The binder covers a patch on a Mov34/MPN/PAD-1 family protein from an uncultured bacterium, where two helices and their neighbouring loops surround a few strand residues. The surface mixes hydrophobic side chains with acidic and basic ones. The binder is a nanobody, numbered sequentially along its chain rather than by an antibody scheme. Every structure and change in binding described here is computed, not measured.

Target: MEIEREVYRQIVGEANGAAPLECSGYLAGVGKKITHAYPMKNMDQSRVHFSLDPGEQFATIKKIRKEKLKVLAVYHSHPETPARPSEEDIRLAYDSEISYVIVSLCGEREAVRSYQIHNGQATPEELTIL

Starting nanobody: QVQLQESGGGLVQAGGSLRLSCAASAAGVRLAFMGWYRQAPGKERAAAAAAVGDRPIYAADSVKGRFTISRDNAKNTVYLQMNSLKPEDTAVYYCAAGRNYYIVPEYWGQGTQVTVSS

Here is the predicted structure of the unmutated complex.
Amino acid sequence: MEIEREVYRQIVGEANGAAPLECSGYLAGVGKKITHAYPMKNMDQSRVHFSLDPGEQFATIKKIRKEKLKVLAVYHSHPETPARPSEEDIRLAYDSEISYVIVSLCGEREAVRSYQIHNGQATPEELTIL
Amino acid sequence: QVQLQESGGGLVQAGGSLRLSCAASAAGVRLAFMGWYRQAPGKERAAAAAAVGDRPIYAADSVKGRFTISRDNAKNTVYLQMNSLKPEDTAVYYCAAGRNYYIVPEYWGQGTQVTVSS
């Protein structure tokens, strides 16, 4: 998975701006290259999982398709925990081909990690900043 | 294969109540969430309420305190209790479900009409 540097900076900026609350949204692009971020309101203020606004989600995916892009990942931030999916993140992400990108602010600097989640197991995925 | 069947729609006077039901035929498929979407005339389909397991996780601001979602996981059935109905609640109500909450619902019902007269 590749991500454009400006998109990388955008999602890190969103995470810092929303802290201590989680931010979230979709990452879209072509092939395995992320070229756009679509921020969405996190409806759940829990620090252990996040929830997208289902109405905003529907409209956002329609917009992405209209722009000839694909949803490549869902992203959210961990203001106080490492860039690893929680048990709840894994449970809610079951059986999908999209990636799960986590922006962690818990260390001295941000950490951004990408995962595939299949059959209740999270596997790290390489994320290359262009 | 998952199929969703809505029931309980109809015509009701403002201030009245309706209870919608949605049964899922989902042999061998675990549904992470179920919810209710609605489409008013001339508007985009929008989420009204949703649940993960038996826990409500979402209610639109326009329906908070009036609509209650509940789910019977043993029967793969979700309910929407609609109280204090307003003419603005007039819409086609769609049951939706999915295995992955973080993307659009994978499965949709045919919809049931709710009409609230003044």

Each step makes one or two replacements in the nanobody and is compared with the parent sequence, the best design so far.

Under Y58F+N100I, predicted affinity for the target goes down. In the parent, CDR2's Y58 rests on target M43 and P54, while CDR3's N100 hydrogen-bonds to the target's A93 backbone and Y100. Both replacements remove polar groups, but the variant cannot be placed reliably, so the cause is uncertain.

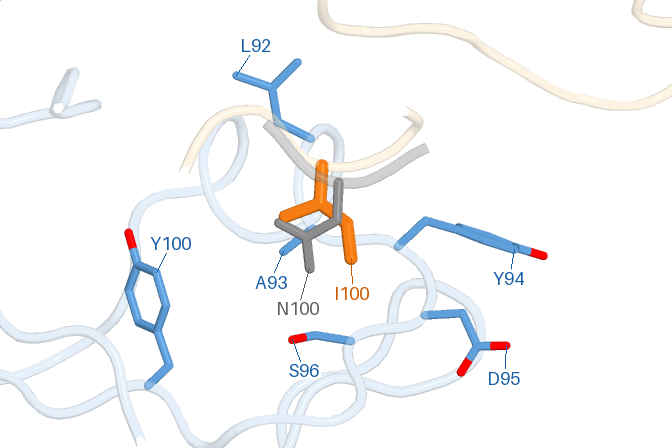
N100I near target A93 and Y100, with the old side chain gray, the new one orange and target residues blue. Throughout, dashed lines are the polar contacts of just the one model drawn; the text follows the consensus of the predictions, so the two can differ.

The N100P substitution sharply reduces predicted affinity, and no dependable pose emerges. Proline lacks asparagine's hydrogen-bonding groups and restricts the backbone, which may distort CDR3.

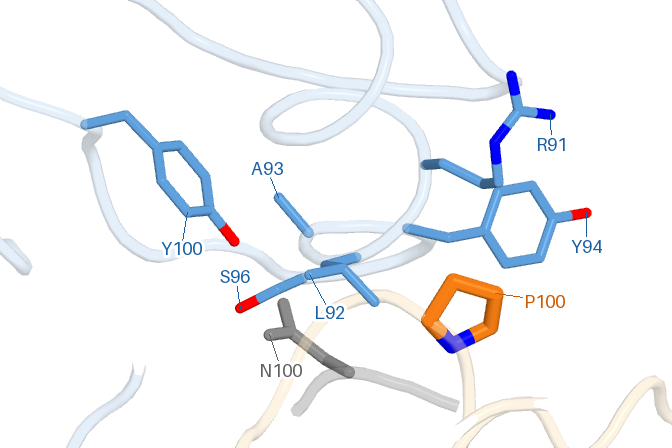
N100P laid onto the parent's pose, near target L92, A93 and Y100.

The predicted binding call for N100W is a loss. The pose is again uncertain, but tryptophan may be too bulky for the space asparagine occupies against target A93.

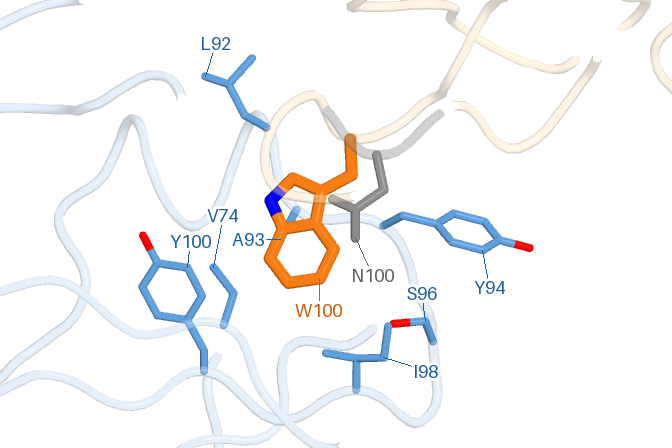
N100W near target A93, I98 and Y100.

Under R55Q+Y101L, modelled affinity falls. The pair removes a CDR2 salt bridge to target E88 and a CDR3 tyrosine that lies against target S51 and L92 and hydrogen-bonds to the L52 backbone. Either could matter, and the new contacts cannot be trusted.

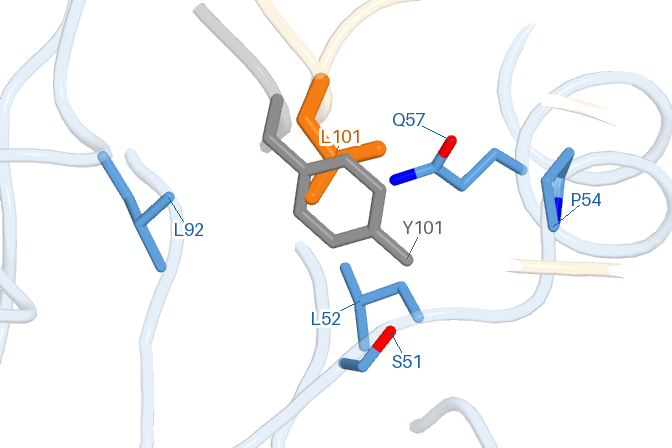
Y101L near target S51, L52 and L92.

The N100F substitution reduces expected affinity, also without a reliable pose. Like the earlier replacements here, phenylalanine trades a small polar group for a largely nonpolar one, suggesting that hydrophobic surface cannot stand in for asparagine's hydrogen bonds.

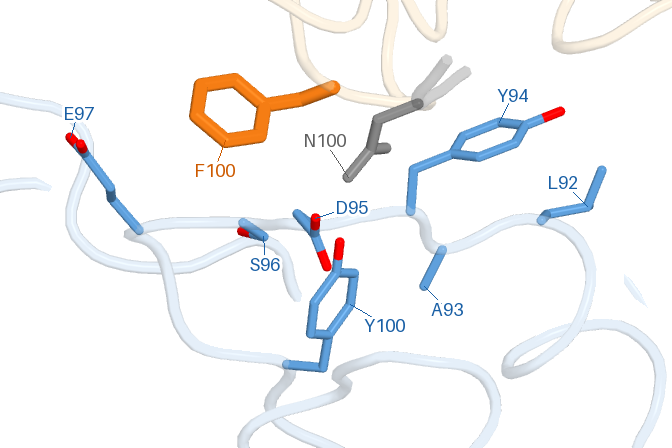
N100F near target A93, D95 and Y100.

The predicted call for A32I is a gain. Alanine in CDR1 makes no lasting contact, whereas the longer isoleucine reaches target Y94, plausibly burying more hydrophobic surface. Other contacts shift: binder F33 meets target P54, binder V52 leaves target L92, and binder N100 trades its bond to target Y100 for one to the D95 backbone. This variant becomes the parent sequence.

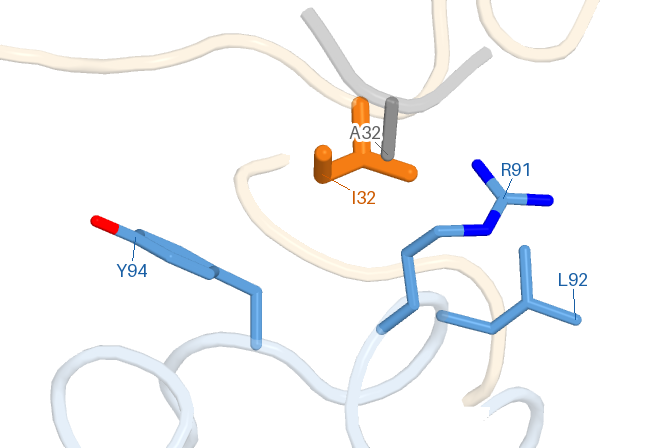
A32I near target R91, L92 and Y94.

Under V104D, predicted affinity holds steady. This CDR3 valine only grazes target Q57 and I61, while aspartate lies against I61 and forms a salt bridge with R65. The cost of stripping water from the new charge may cancel the benefit. The parent stays.

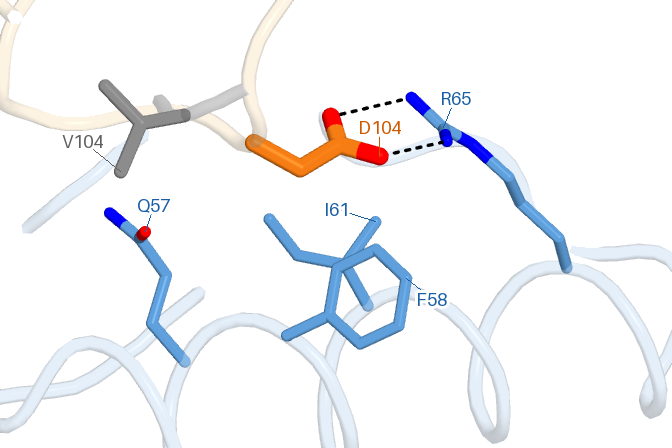
V104D near target Q57, I61 and R65.

The Y58P+P105D substitutions enhance predicted affinity. Binder position 58 gives up its contacts with target D53 and P54, though neighbouring I57 now meets P54. In CDR3, a proline that skimmed target F58 becomes an aspartate that presses against it and pairs with target R65. That charge pairing is a plausible source of the gain, but neither replacement is tested alone. Both are carried forward.

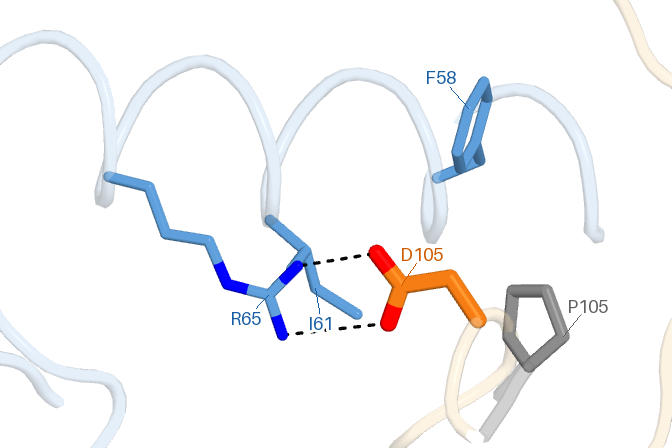
P105D near target F58, I61 and R65.

The computed call for N100S is no change. Asparagine now hydrogen-bonds to target S96 and the D95 backbone; serine bonds to the A93 backbone instead, and both sit against A93. A small polar side chain seems sufficient, and the parent keeps asparagine.

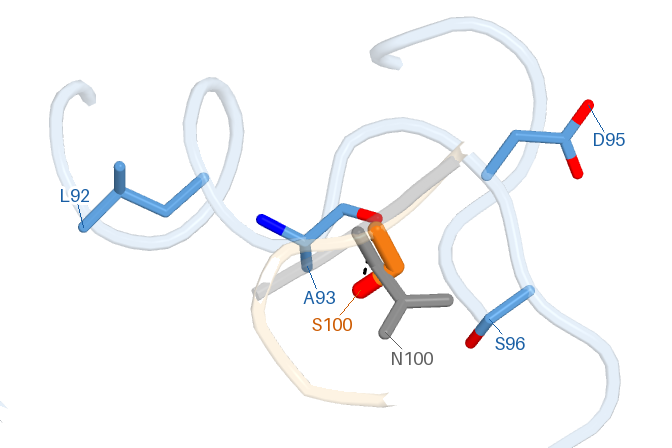
N100S near target A93, D95 and S96.

Under R99V+V104S, predicted affinity drops steeply. CDR3's R99 forms salt bridges with target D95 and E97, whereas valine hardly reaches that loop. Serine at binder position 104 swaps packing on target Q57 and F58 for a hydrogen bond to Q57. Lost charge pairing and lost packing may both contribute.

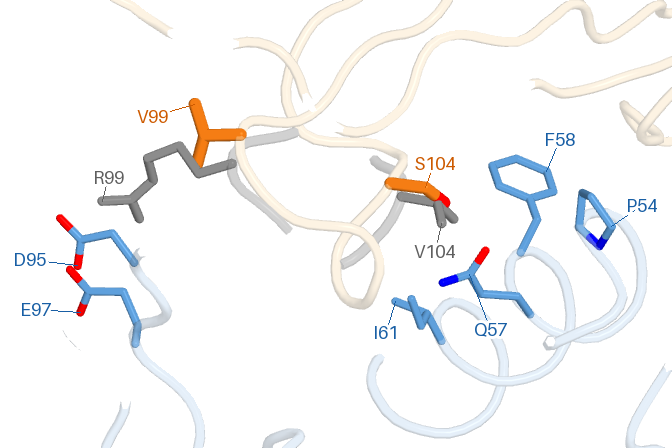
R99V+V104S near target Q57, F58, D95 and E97.

The I32L+D105K substitutions greatly reduce modelled affinity. Leucine keeps isoleucine's contact with target L92 but loses Y94. Lysine hydrogen-bonds to target Q57, giving up aspartate's contact with F58 and its salt bridge to R65. A positive charge near that arginine is probably unfavourable, though its share of the loss is unknown.

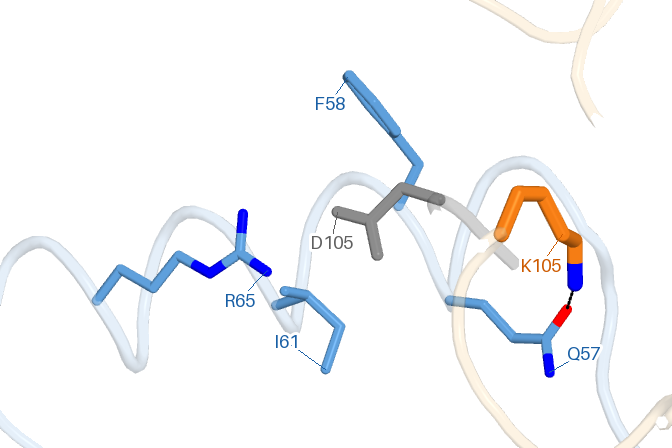
D105K near target Q57, F58 and R65.

The predicted call for A50P+Y102L is a loss. Proline in CDR2 drops alanine's contact with target P54. CDR3's Y102 nestles among target F50, L52, V74, L92, A93 and Y100; leucine adds I98 but loses F50, L52, L92 and a hydrogen bond to Y100. The smaller side chain probably fills this pocket less well.

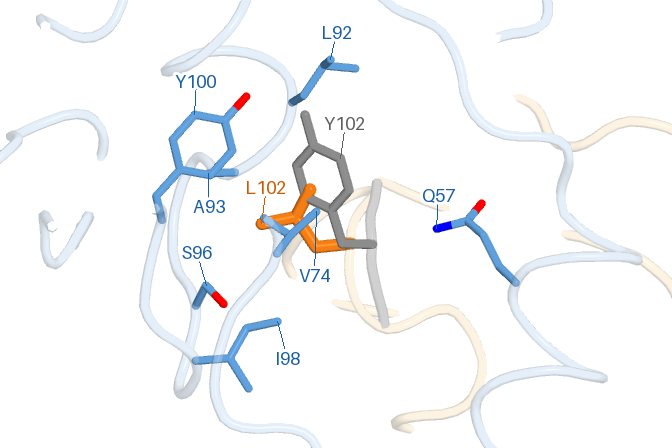
Y102L near target V74, A93, I98 and Y100.

Under R99S+D105N, expected affinity goes down sharply. Serine only brushes target Y94 and D95, and asparagine only brushes F58. The salt bridges to target D95, E97 and R65 all disappear, suggesting that neutral polar groups cannot replace both charges at once.

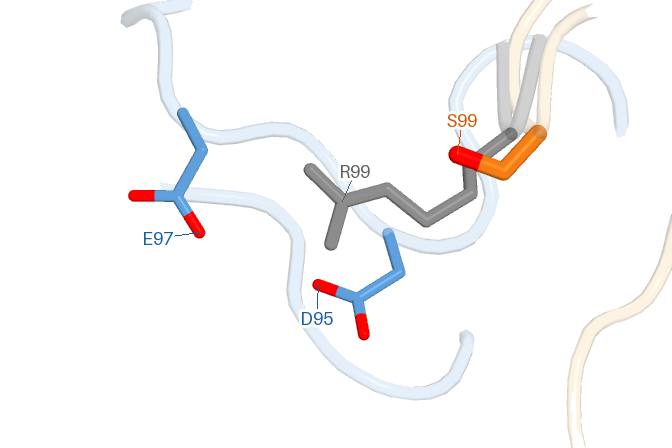
R99S near target D95 and E97.

The F33I+V104P substitutions enhance computed affinity. In CDR1, isoleucine gives up phenylalanine's contact with target P54 and just grazes Q57. Proline keeps valine's contact with target Q57 and exchanges F58 for I61. In the binder framework, E44 gains a salt bridge to target K66, and the R45 backbone bonds to target K62. Proline may stiffen CDR3 in a useful shape, but the credit cannot be divided. Both replacements join the parent sequence.

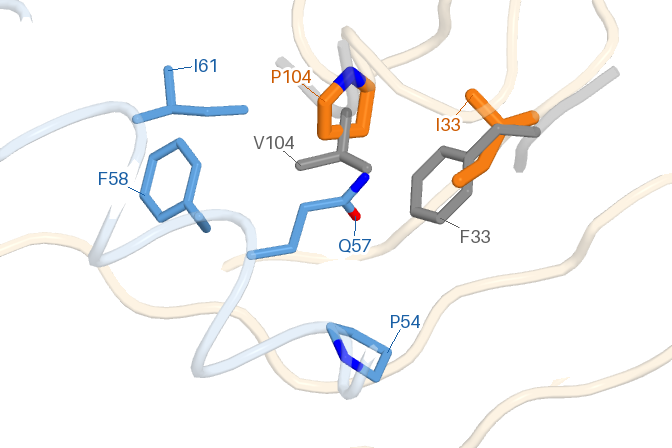
F33I+V104P near target P54, Q57, F58 and I61.

The predicted call for I57L+R99K is no change. Leucine in CDR2 covers target P54 as isoleucine does. Lysine lies against target D95 without arginine's salt bridges to D95 and E97, so a long, positive side chain may matter more than those exact bonds. The parent is retained.

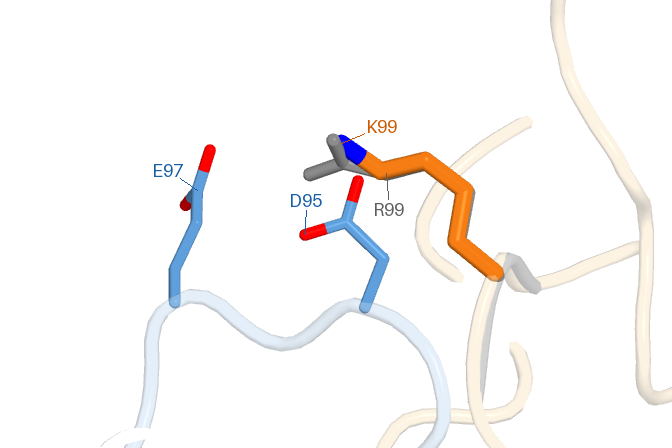
R99K near target D95 and E97.

Under R30K+Y101D, predicted affinity declines. Lysine in CDR1 loses arginine's contact with target Y94. Aspartate keeps a backbone hydrogen bond to target Q57, but loses tyrosine's packing and hydrogen bonds with L52 and L92. A short, charged side chain probably suits those leucines poorly, although either replacement could contribute.

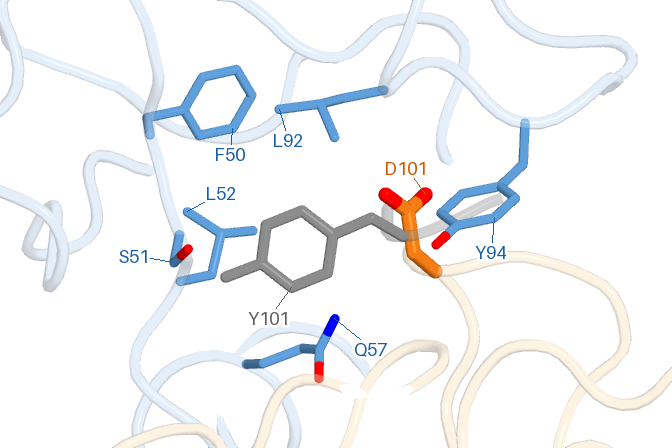
Y101D near target L52, Q57 and L92.

The N100S substitution, made on the current parent, is predicted to be neutral. Serine again exchanges asparagine's bonds to target D95 and S96 for one to the A93 backbone, which appears to be an even trade. Asparagine stays.

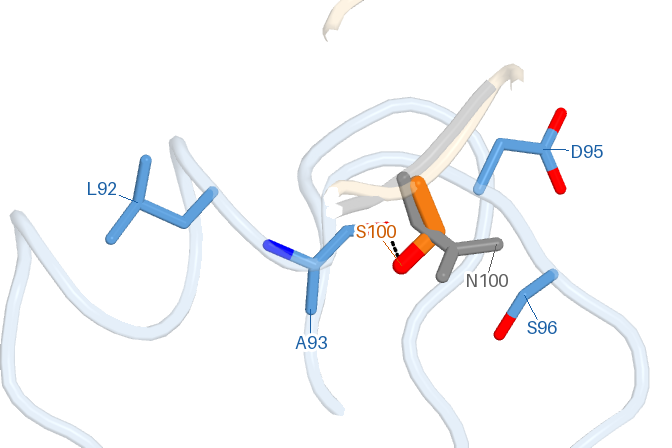
N100S near target L92, A93, D95 and S96.

The best design carries A32I+F33I+Y58P+V104P+P105D. It is predicted to bind far better than the starting nanobody, and its interface is modelled with confidence.

Final nanobody: QVQLQESGGGLVQAGGSLRLSCAASAAGVRLIIMGWYRQAPGKERAAAAAAVGDRPIPAADSVKGRFTISRDNAKNTVYLQMNSLKPEDTAVYYCAAGRNYYIPDEYWGQGTQVTVSS

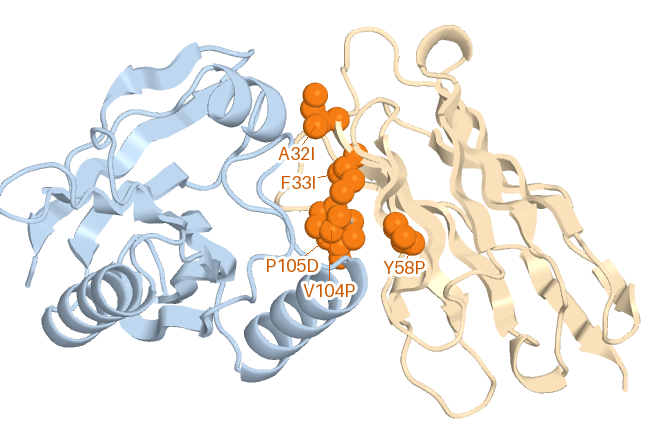
The final complex, with the target pale blue, the binder pale orange and the side chains that differ from the start as orange spheres.

The predictions favor a binder whose CDR3 sets aromatic side chains into the target's hydrophobic centre: Y101 against target L52 and L92, and Y102 among target F50, V74, L92, A93 and Y100. Beside them, binder position 100 suits a small hydrogen-bonding residue, asparagine or serine, and isoleucine at binder position 32 usefully covers target L92 and Y94.

Around that centre, they favor complementary charges: arginine or lysine at binder position 99 facing target D95 and E97, and aspartate at position 105 facing target R65. Framework E44 pairs with target K62 and K66, though it is never varied. Proline at binder position 104 fits against target Q57 and I61.

The models argue against proline or large hydrophobic residues at binder position 100. They also disfavor shrinking either CDR3 tyrosine, removing the charge at position 99, and neutralising or reversing it at position 105, although that evidence comes from paired replacements and is less certain.